Side-chain changes in a minibinder modelled against a TonB family protein

The starting design was an 88-residue minibinder that sat against its target, a TonB family C-terminal domain-containing protein from Neolewinella, through its first helix and a group of strands and loops. All structures and outcomes here came from computational prediction, not from an assay.

Target sequence: MALCDYLKNPSERKECMTEHIIKIIYGNLKWPPLARESCVEGMAVISFAVTETGVLEDFKIVRDPGAGTGEEALRVVKLLAEETGPWHPGTAGPDRKPVRVQYNMPVKFKLR

Starting binder sequence: SEEELNEIYDMLEEILEELEYEEGAEEGANPDDFDPEDWEPIERKNLTFYKGRSTSNSYIIIVVDKDGNIVEQMTLLFSKSYGDWFAI

Structure prediction before any mutation:
């Protein structure tokens, strides 16, 4: 994601990217009516892979608080992929070749 | 590892609930320079969560299992827009 590449400090770059991700996820997150009515809280977790070319794929719900929250988390993580792609792929080995990397993305559902 | 995943994120929820903004705390924690002696350990069952302050608004969490393997790494960020801590 090139939005933050102008920042020299790696920690500042990571913070910038993290805040952008938070804004996309939580700006688009819609509480399922059942979850709101049942006071379901928790952290949904969406697993996906970042390919050697930075494409996000293989999205799965790996932790689901219930009442539709897992499915809503899946929707917004897929939206994140569409809005921020492509991501910087992981690298490995002395040649620093791109590799496929598995990520877990938590999505928090908290009342208040 | 499904049980391990749930343990990780159960504890992460607790960490986020208890986080407070700490003025004057040291910053600059970097996962590339991870040293368990320098990071705050939080033990839960078979996992140890190492918390290091990265910037004024962020922490890095490194999760280590009983065998010393790093099984997760995440960034906790305080979002001024939402007035709360989030994990990525």
């Amino acid at each position: 994601m090139a939005l933050c590449d102008y920042l020299k400090n790696p920690s500042e770059r990571k913070e910038c990217m993290t805040e952008h991700i938070i804004k996309i996820i939580y700006g688009n997150l819609k509480w399922p009516p059942l979850a709101r009515e049942s006071c379901v809280e928790g952290m949904a977790v969406i697993s996906f892979a970042v390919t050697e070319t930075g494409v996000l794929e293989d999205f799965k719900i790996v932790r689901d608080p219930g009442a539709g929250t897992g499915e809503e988390a899946l929707r917004v993580v897929k939206l994140l992929a569409e809005e921020t792609g492509p991501w910087h792929p992981g690298t490995a080995g002395p040649d620093r070749k791109p590799v496929r990397v598995q990520y877990n993305m938590p999505v928090k559902f908290k009342l208040r | 590892s499904e049980e391990e995943l749930n343990e990780i994120y159960d504890m992460l929820e607790e960490i986020l609930e208890e986080l407070e903004y700490e003025e004057g705390a040291e910053e600059g924690a970097n996962p590339d320079d991870f040293d368990p002696e320098d990071w705050e350990p939080i033990e839960r069952k078979n996992l140890t969560f190492y918390k290091g302050r990265s910037t004024s608004n962020s922490y890095i969490i490194i999760v280590v299992d009983k065998d010393g393997n790093i099984v997760e790494q995440m960034t906790l960020l305080f979002s001024k827009s939402y007035g709360d801590w989030f994990a990525i």

The binder's helix lay across target strand residues Met43, Val45, Val62 and Arg63. Its strands and loops covered a helical surface from target Ser11 to Gly27, and its last strand hydrogen-bonded to target Lys108. Each round changed the current lead, initially this design.

In round 1, p.Ala87Gly and p.Ile88Tyr produced weaker predicted binding and were dropped. The binder's terminal isoleucine had nestled among target Thr18, Ile21, Ile22 and Met105. Tyrosine hydrogen-bonded to the threonine but lost both isoleucines, suggesting a poorer fit to this largely hydrophobic patch. Glycine may also have loosened the last strand.

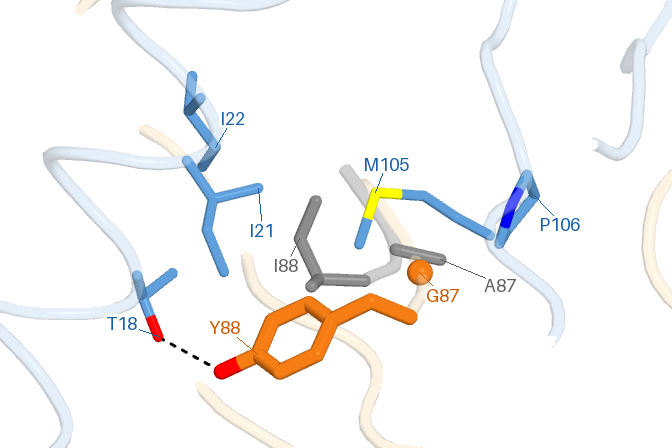
Changes p.Ile88Tyr and p.Ala87Gly, with old side chains in gray, new in orange, and target Thr18, Ile21, Ile22, Met105 and Pro106 in blue. Dashes in these pictures mark polar contacts in a single prediction; the text counts only contacts that most of the models share.

Round 2 combined p.Glu2Leu, p.Glu4Leu, p.Asn6Gln and p.Tyr9Ile in the first helix, and prediction placed the result above the current lead. The longer Gln6 kept asparagine's hydrogen bonds to target Arg63 and added one to the backbone of target Val62. Ile9 exchanged target Pro106 for Met43, while neither leucine made substantial contact. All four changes were carried forward, their separate contributions unresolved by this round.

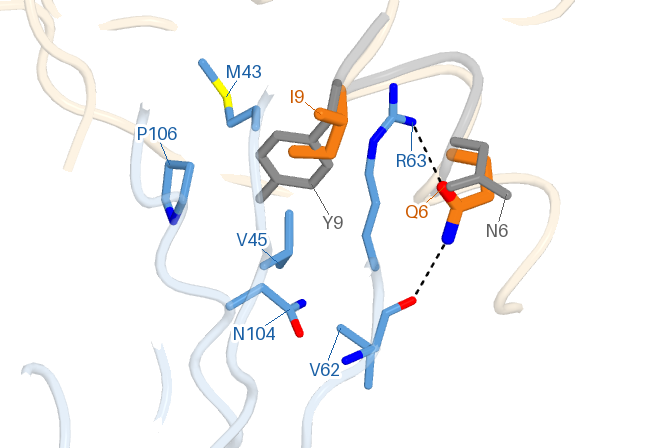
Changes p.Tyr9Ile and p.Asn6Gln with target Met43, Val45, Val62, Arg63 and Pro106.

For p.Gln73Ala and p.Ile88Tyr in round 3, the predicted outcome was a large loss of affinity. Binder Gln73 had only grazed target Lys14. Tyr88 again hydrogen-bonded to target Thr18 and lost Ile22, and binder Thr75 also left that threonine. The bulky ring may have disturbed its surroundings, although it was never tested alone. Neither change was kept.

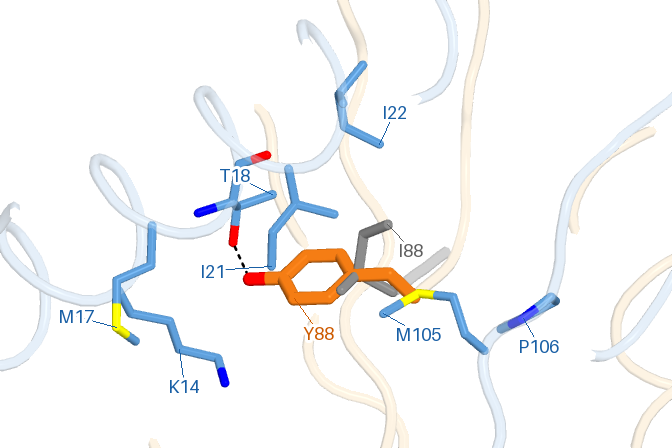
Change p.Ile88Tyr with target Thr18, Ile21, Ile22 and Met105.

The outcome of p.Leu5Tyr in round 4 was a loss in modelled engagement, so leucine stayed. This helix position traded target Val62 for Val45 while still touching Asn104, which lost its hydrogen bond to binder Glu72. The smaller leucine probably fitted better beside target Val62.

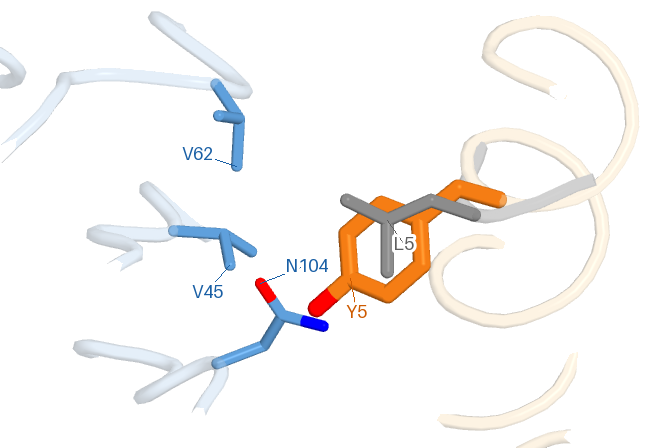
Change p.Leu5Tyr with target Val45, Val62 and Asn104.

In round 5, p.Thr55Ser and p.Leu77Tyr were about neutral for predicted binding and were not adopted. On the binder's strands, Tyr77 preserved leucine's packing against the target helix and added a hydrogen bond to its Glu19. Ser55, lacking threonine's methyl group, lost target Ser11 and Glu15. The gain and loss may have cancelled.

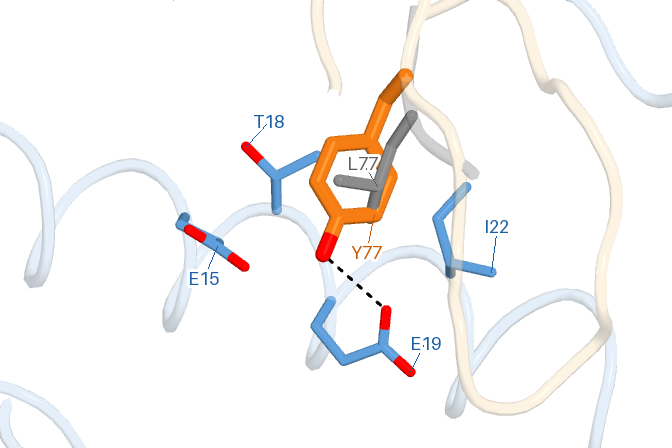
Change p.Leu77Tyr with target Glu15, Thr18, Glu19 and Ile22.

Round 6 introduced p.Leu5Glu, p.Ile9Val, p.Gln73Asp and p.Leu77Ile, which produced much weaker predicted binding and were discarded. The charged Glu5 only brushed target Val62, the shorter Val9 no longer reached target Val45, and Ile77, branched nearer the backbone, lost target Glu15 and Glu19. Thinner packing on both surfaces was a plausible cause.

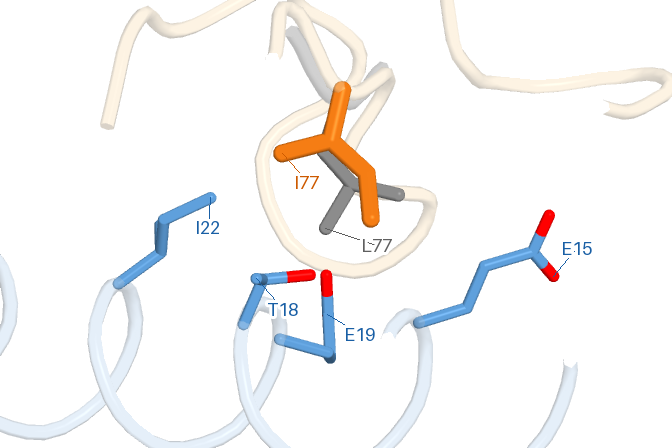
Change p.Leu77Ile with target Glu15, Thr18, Glu19 and Ile22.

In round 7, modelling placed p.Thr55Asp with p.Asn57Gly far below the current lead, which stood. Both original residues had hydrogen-bonded to target Glu15, and neither replacement did. Asp55 bonded to target Ser11 instead, but its negative charge probably sat poorly near the glutamate, and glycine may have made the loop more mobile.

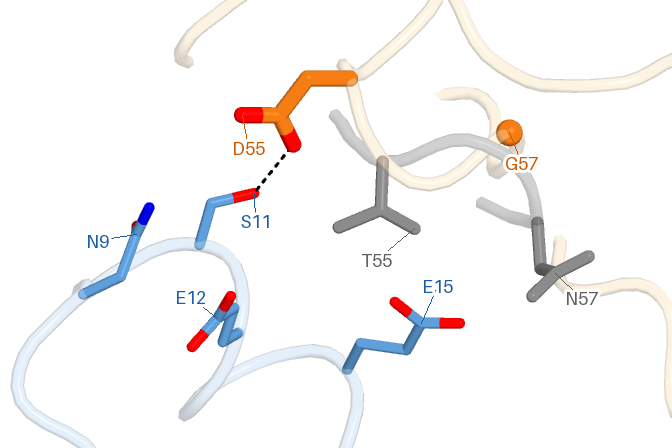
Changes p.Thr55Asp and p.Asn57Gly with target Asn9, Ser11, Glu12 and Glu15.

For p.Ser79Arg and p.Ser81Trp in round 8, the prediction was a loss of affinity. Both serines had lain at the interface rim near target Glu19. Arg79 settled against target Ile22 while binder Tyr82 lost that contact, and Trp81 found no stable partner. The added bulk seemed to displace existing packing, and the serines were retained.

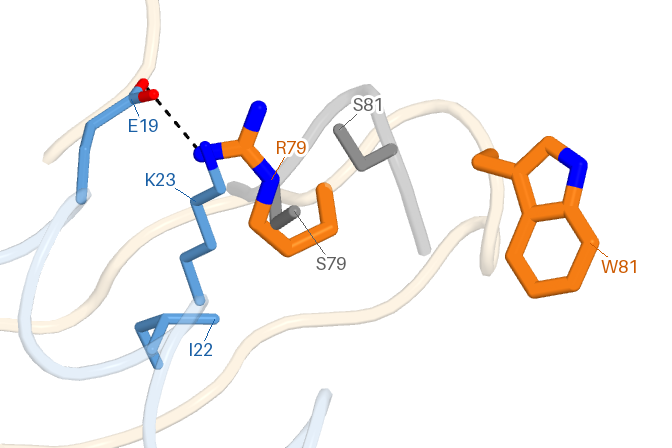
Changes p.Ser79Arg and p.Ser81Trp with target Glu19, Ile22 and Lys23.

The outcome of p.Ser54Leu, p.Asn57Tyr, p.Ala87Val and p.Ile88Leu in round 9 was a large loss in predicted engagement, and none was kept. Binder Ser54 and Asn57 had hydrogen-bonded to target Ser11 and Glu15, respectively. The variant could not be placed reliably on the target, so its contacts offered no explanation.

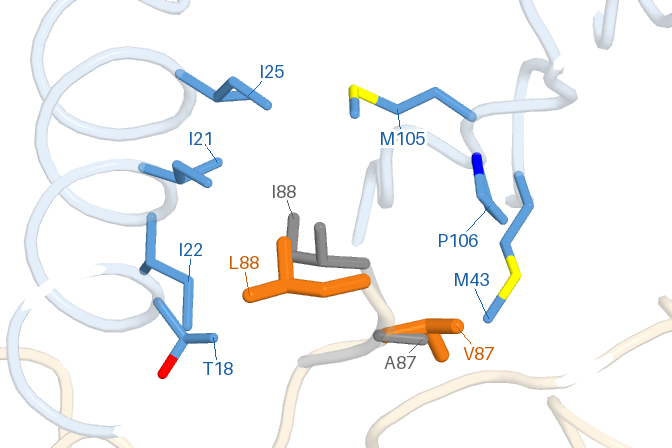
Changes p.Ile88Leu and p.Ala87Val with target Thr18, Ile21, Ile22, Met105 and Pro106.

In round 10, the reversion p.Ile9Tyr was favorable for predicted binding and entered the current lead. Tyrosine kept isoleucine's contacts with target Met43, Val45 and Arg63 and extended to Pro106, its broad ring apparently covering this surface better. The gain in round 2 therefore probably arose among the other three changes.

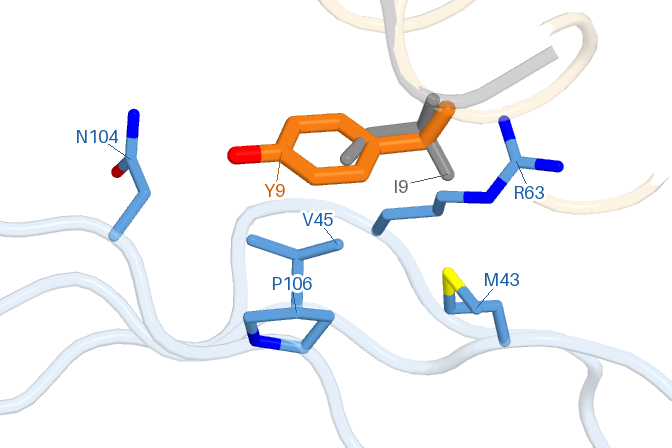
Change p.Ile9Tyr with target Met43, Val45, Arg63, Asn104 and Pro106.

In round 11, p.Asp84Trp produced much weaker computed binding and was rejected. The aspartate, in the binder's last strand, had formed a salt bridge with target Lys108, whereas the uncharged tryptophan made no lasting contact. This single change suggested that the charge pair helped seat the whole binder, since distant hydrogen bonds also disappeared.

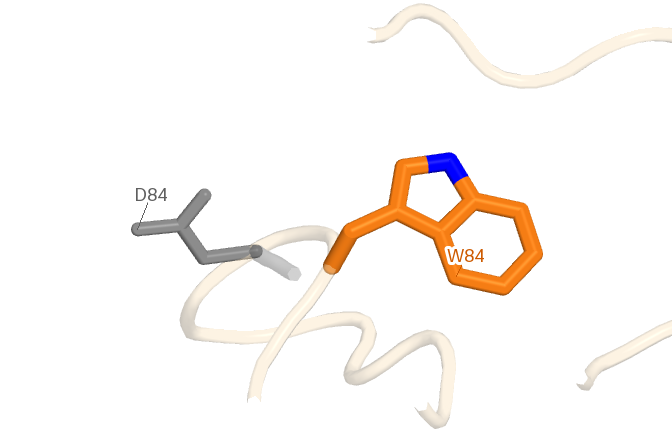
Change p.Asp84Trp, with the old binder overlaid on the new pose and no target residue near enough to draw.

Round 12 paired p.Tyr9Ile with p.Asp84Tyr, and prediction put the pair far below the current lead, which was retained. Ile9 gave up target Pro106, and target Lys108 lost its salt bridge along with its contacts to binder Trp85 and Phe86. Isoleucine had already fared worse at position 9, and removing the acid probably compounded that cost.

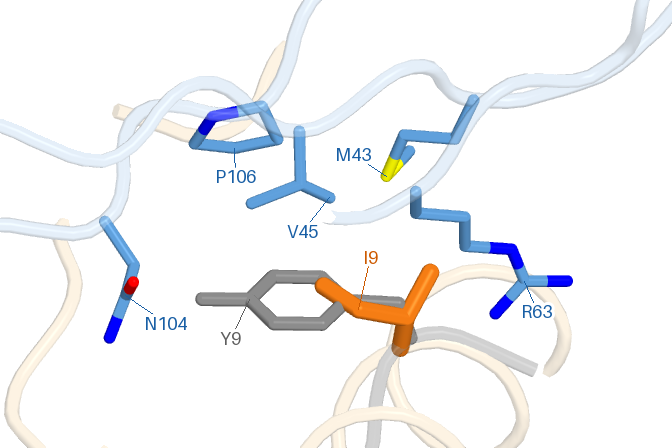
Change p.Tyr9Ile with target Met43, Val45, Arg63, Asn104 and Pro106.

For p.Thr75Glu and p.Leu77Tyr in round 13, the predicted outcome was reduced affinity, and both were dropped. Glu75 exchanged threonine's packing against target Thr18 for a salt bridge to Lys14, and Tyr77 again bonded to target Glu19. These polar gains may not have repaid losses elsewhere, including contacts with target Ser11 and Met43.

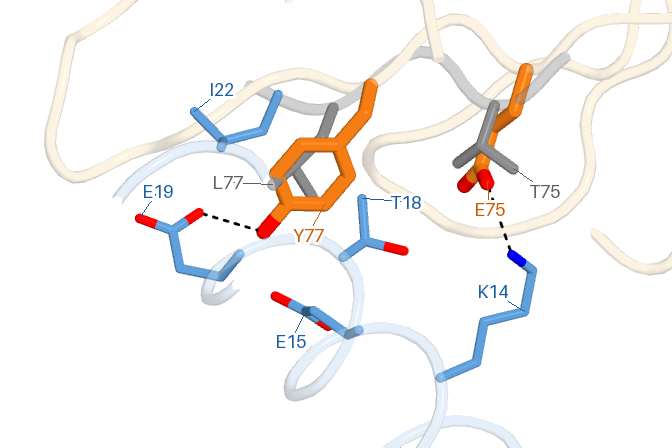
Changes p.Leu77Tyr and p.Thr75Glu with target Lys14, Glu15, Thr18, Glu19 and Ile22.

The outcome of p.Ser58Met and p.Glu72Lys in round 14 was improved modelled engagement, and both were carried forward. Ser58, in the binder's third strand, had scarcely reached target Glu15, whereas the long, flexible methionine lay against target Ser11, Lys14 and Glu15. Lys72 forfeited glutamate's hydrogen bond to target Asn104. The new packing was a plausible explanation, but neither change was tested alone.

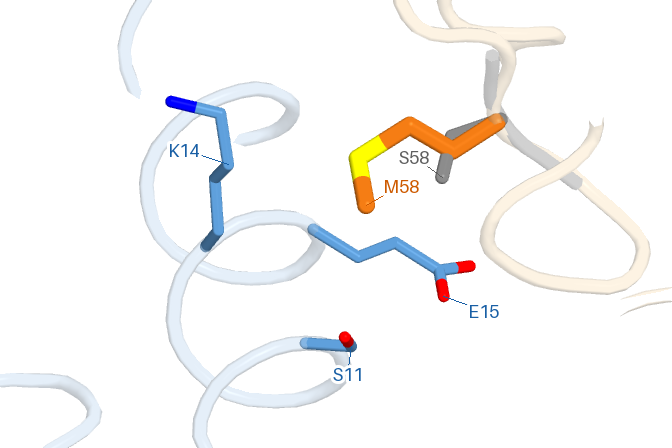
Change p.Ser58Met with target Ser11, Lys14 and Glu15.

In round 15, p.Glu17Asp was roughly neutral for predicted binding and was not adopted. In the current lead this helix glutamate only skimmed target Lys110, and the shorter aspartate formed a salt bridge with it. Such a peripheral pair may gain little over contact with water.

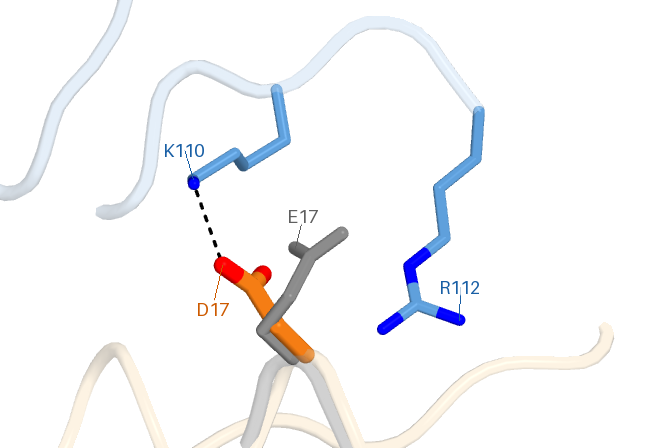
Change p.Glu17Asp with target Lys110 and Arg112.

Round 16 brought p.Leu2Asp, p.Thr55Pro, p.Leu77Tyr and p.Ile88Val, which produced much weaker predicted binding and were discarded. Pro55 lost threonine's hold on target Glu15 and may have distorted its strand. Tyr77 bonded to target Glu19 but left Ile22, Val88 traded target Ile21 for Ile22, and binder position 2 remained marginal. No single cause could be assigned.

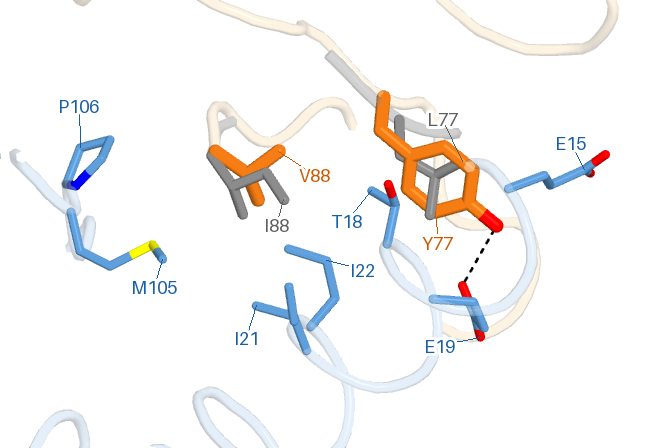
Changes p.Ile88Val and p.Leu77Tyr with target Thr18, Glu19, Ile21, Ile22 and Met105.

In round 17, modelling placed p.Leu5Phe, p.Asp10Asn, p.Leu12Ala and p.Phe86His together far below the current lead, so none was kept. Asn10 lost aspartate's salt bridge to target Arg63, Ala12 fell short of target Met43, and His86 lost target Lys108. Phe5 moved from target Val62 onto Met43, Val45, Asn104 and Pro106, apparently without compensating.

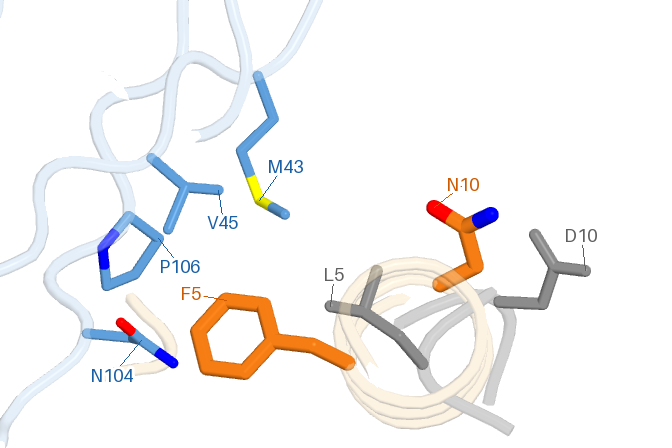
Changes p.Leu5Phe and p.Asp10Asn, with the old binder overlaid on the new pose, beside target Met43, Val45, Asn104 and Pro106.

The best design overall came from round 14 and carried p.Glu2Leu, p.Glu4Leu, p.Asn6Gln, p.Ser58Met and p.Glu72Lys. Its predicted binding was far better than that of the starting design, and its interface was modelled with confidence.

Final binder sequence: SLELLQEIYDMLEEILEELEYEEGAEEGANPDDFDPEDWEPIERKNLTFYKGRSTSNMYIIIVVDKDGNIVKQMTLLFSKSYGDWFAI

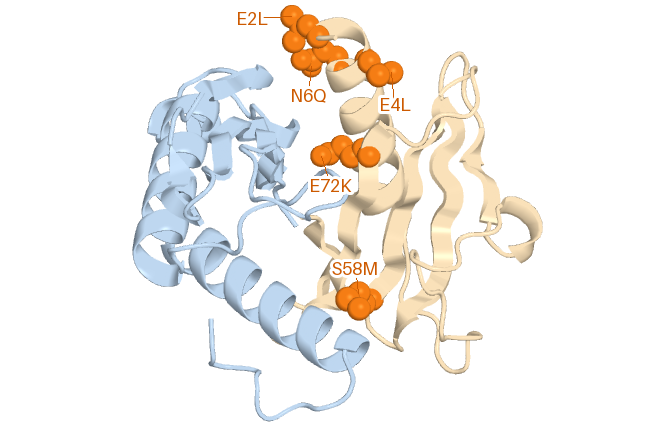
The final complex, with the target in pale blue, the binder in pale orange and side chains differing from the start as orange spheres.

Against the target's strands, the predictions favored a binder helix with aliphatic Leu5 and Leu12, aromatic Tyr9, and hydrogen-bonding Gln6 joining the acidic Asp10 and Glu13 around target Arg63. Along the target's helical surface, they favored polar binder residues Thr55 and Asn57 beside target Glu15, with hydrophobic packing from binder Met58, Leu77, Tyr82, Phe86 and Ile88. They also favored an acid at binder position 84, which paired with target Lys108 and Arg112 in the final model. Single changes supported binder Leu5, Tyr9 and Asp84, while the other preferences rested on combined changes or contacts alone. The predictions argued against aromatics at binder positions 5 and 84 and, less directly, against tyrosine at 88, aspartate or proline at 55, bulk at 79 and 81, and giving up established packing for extra polar contacts.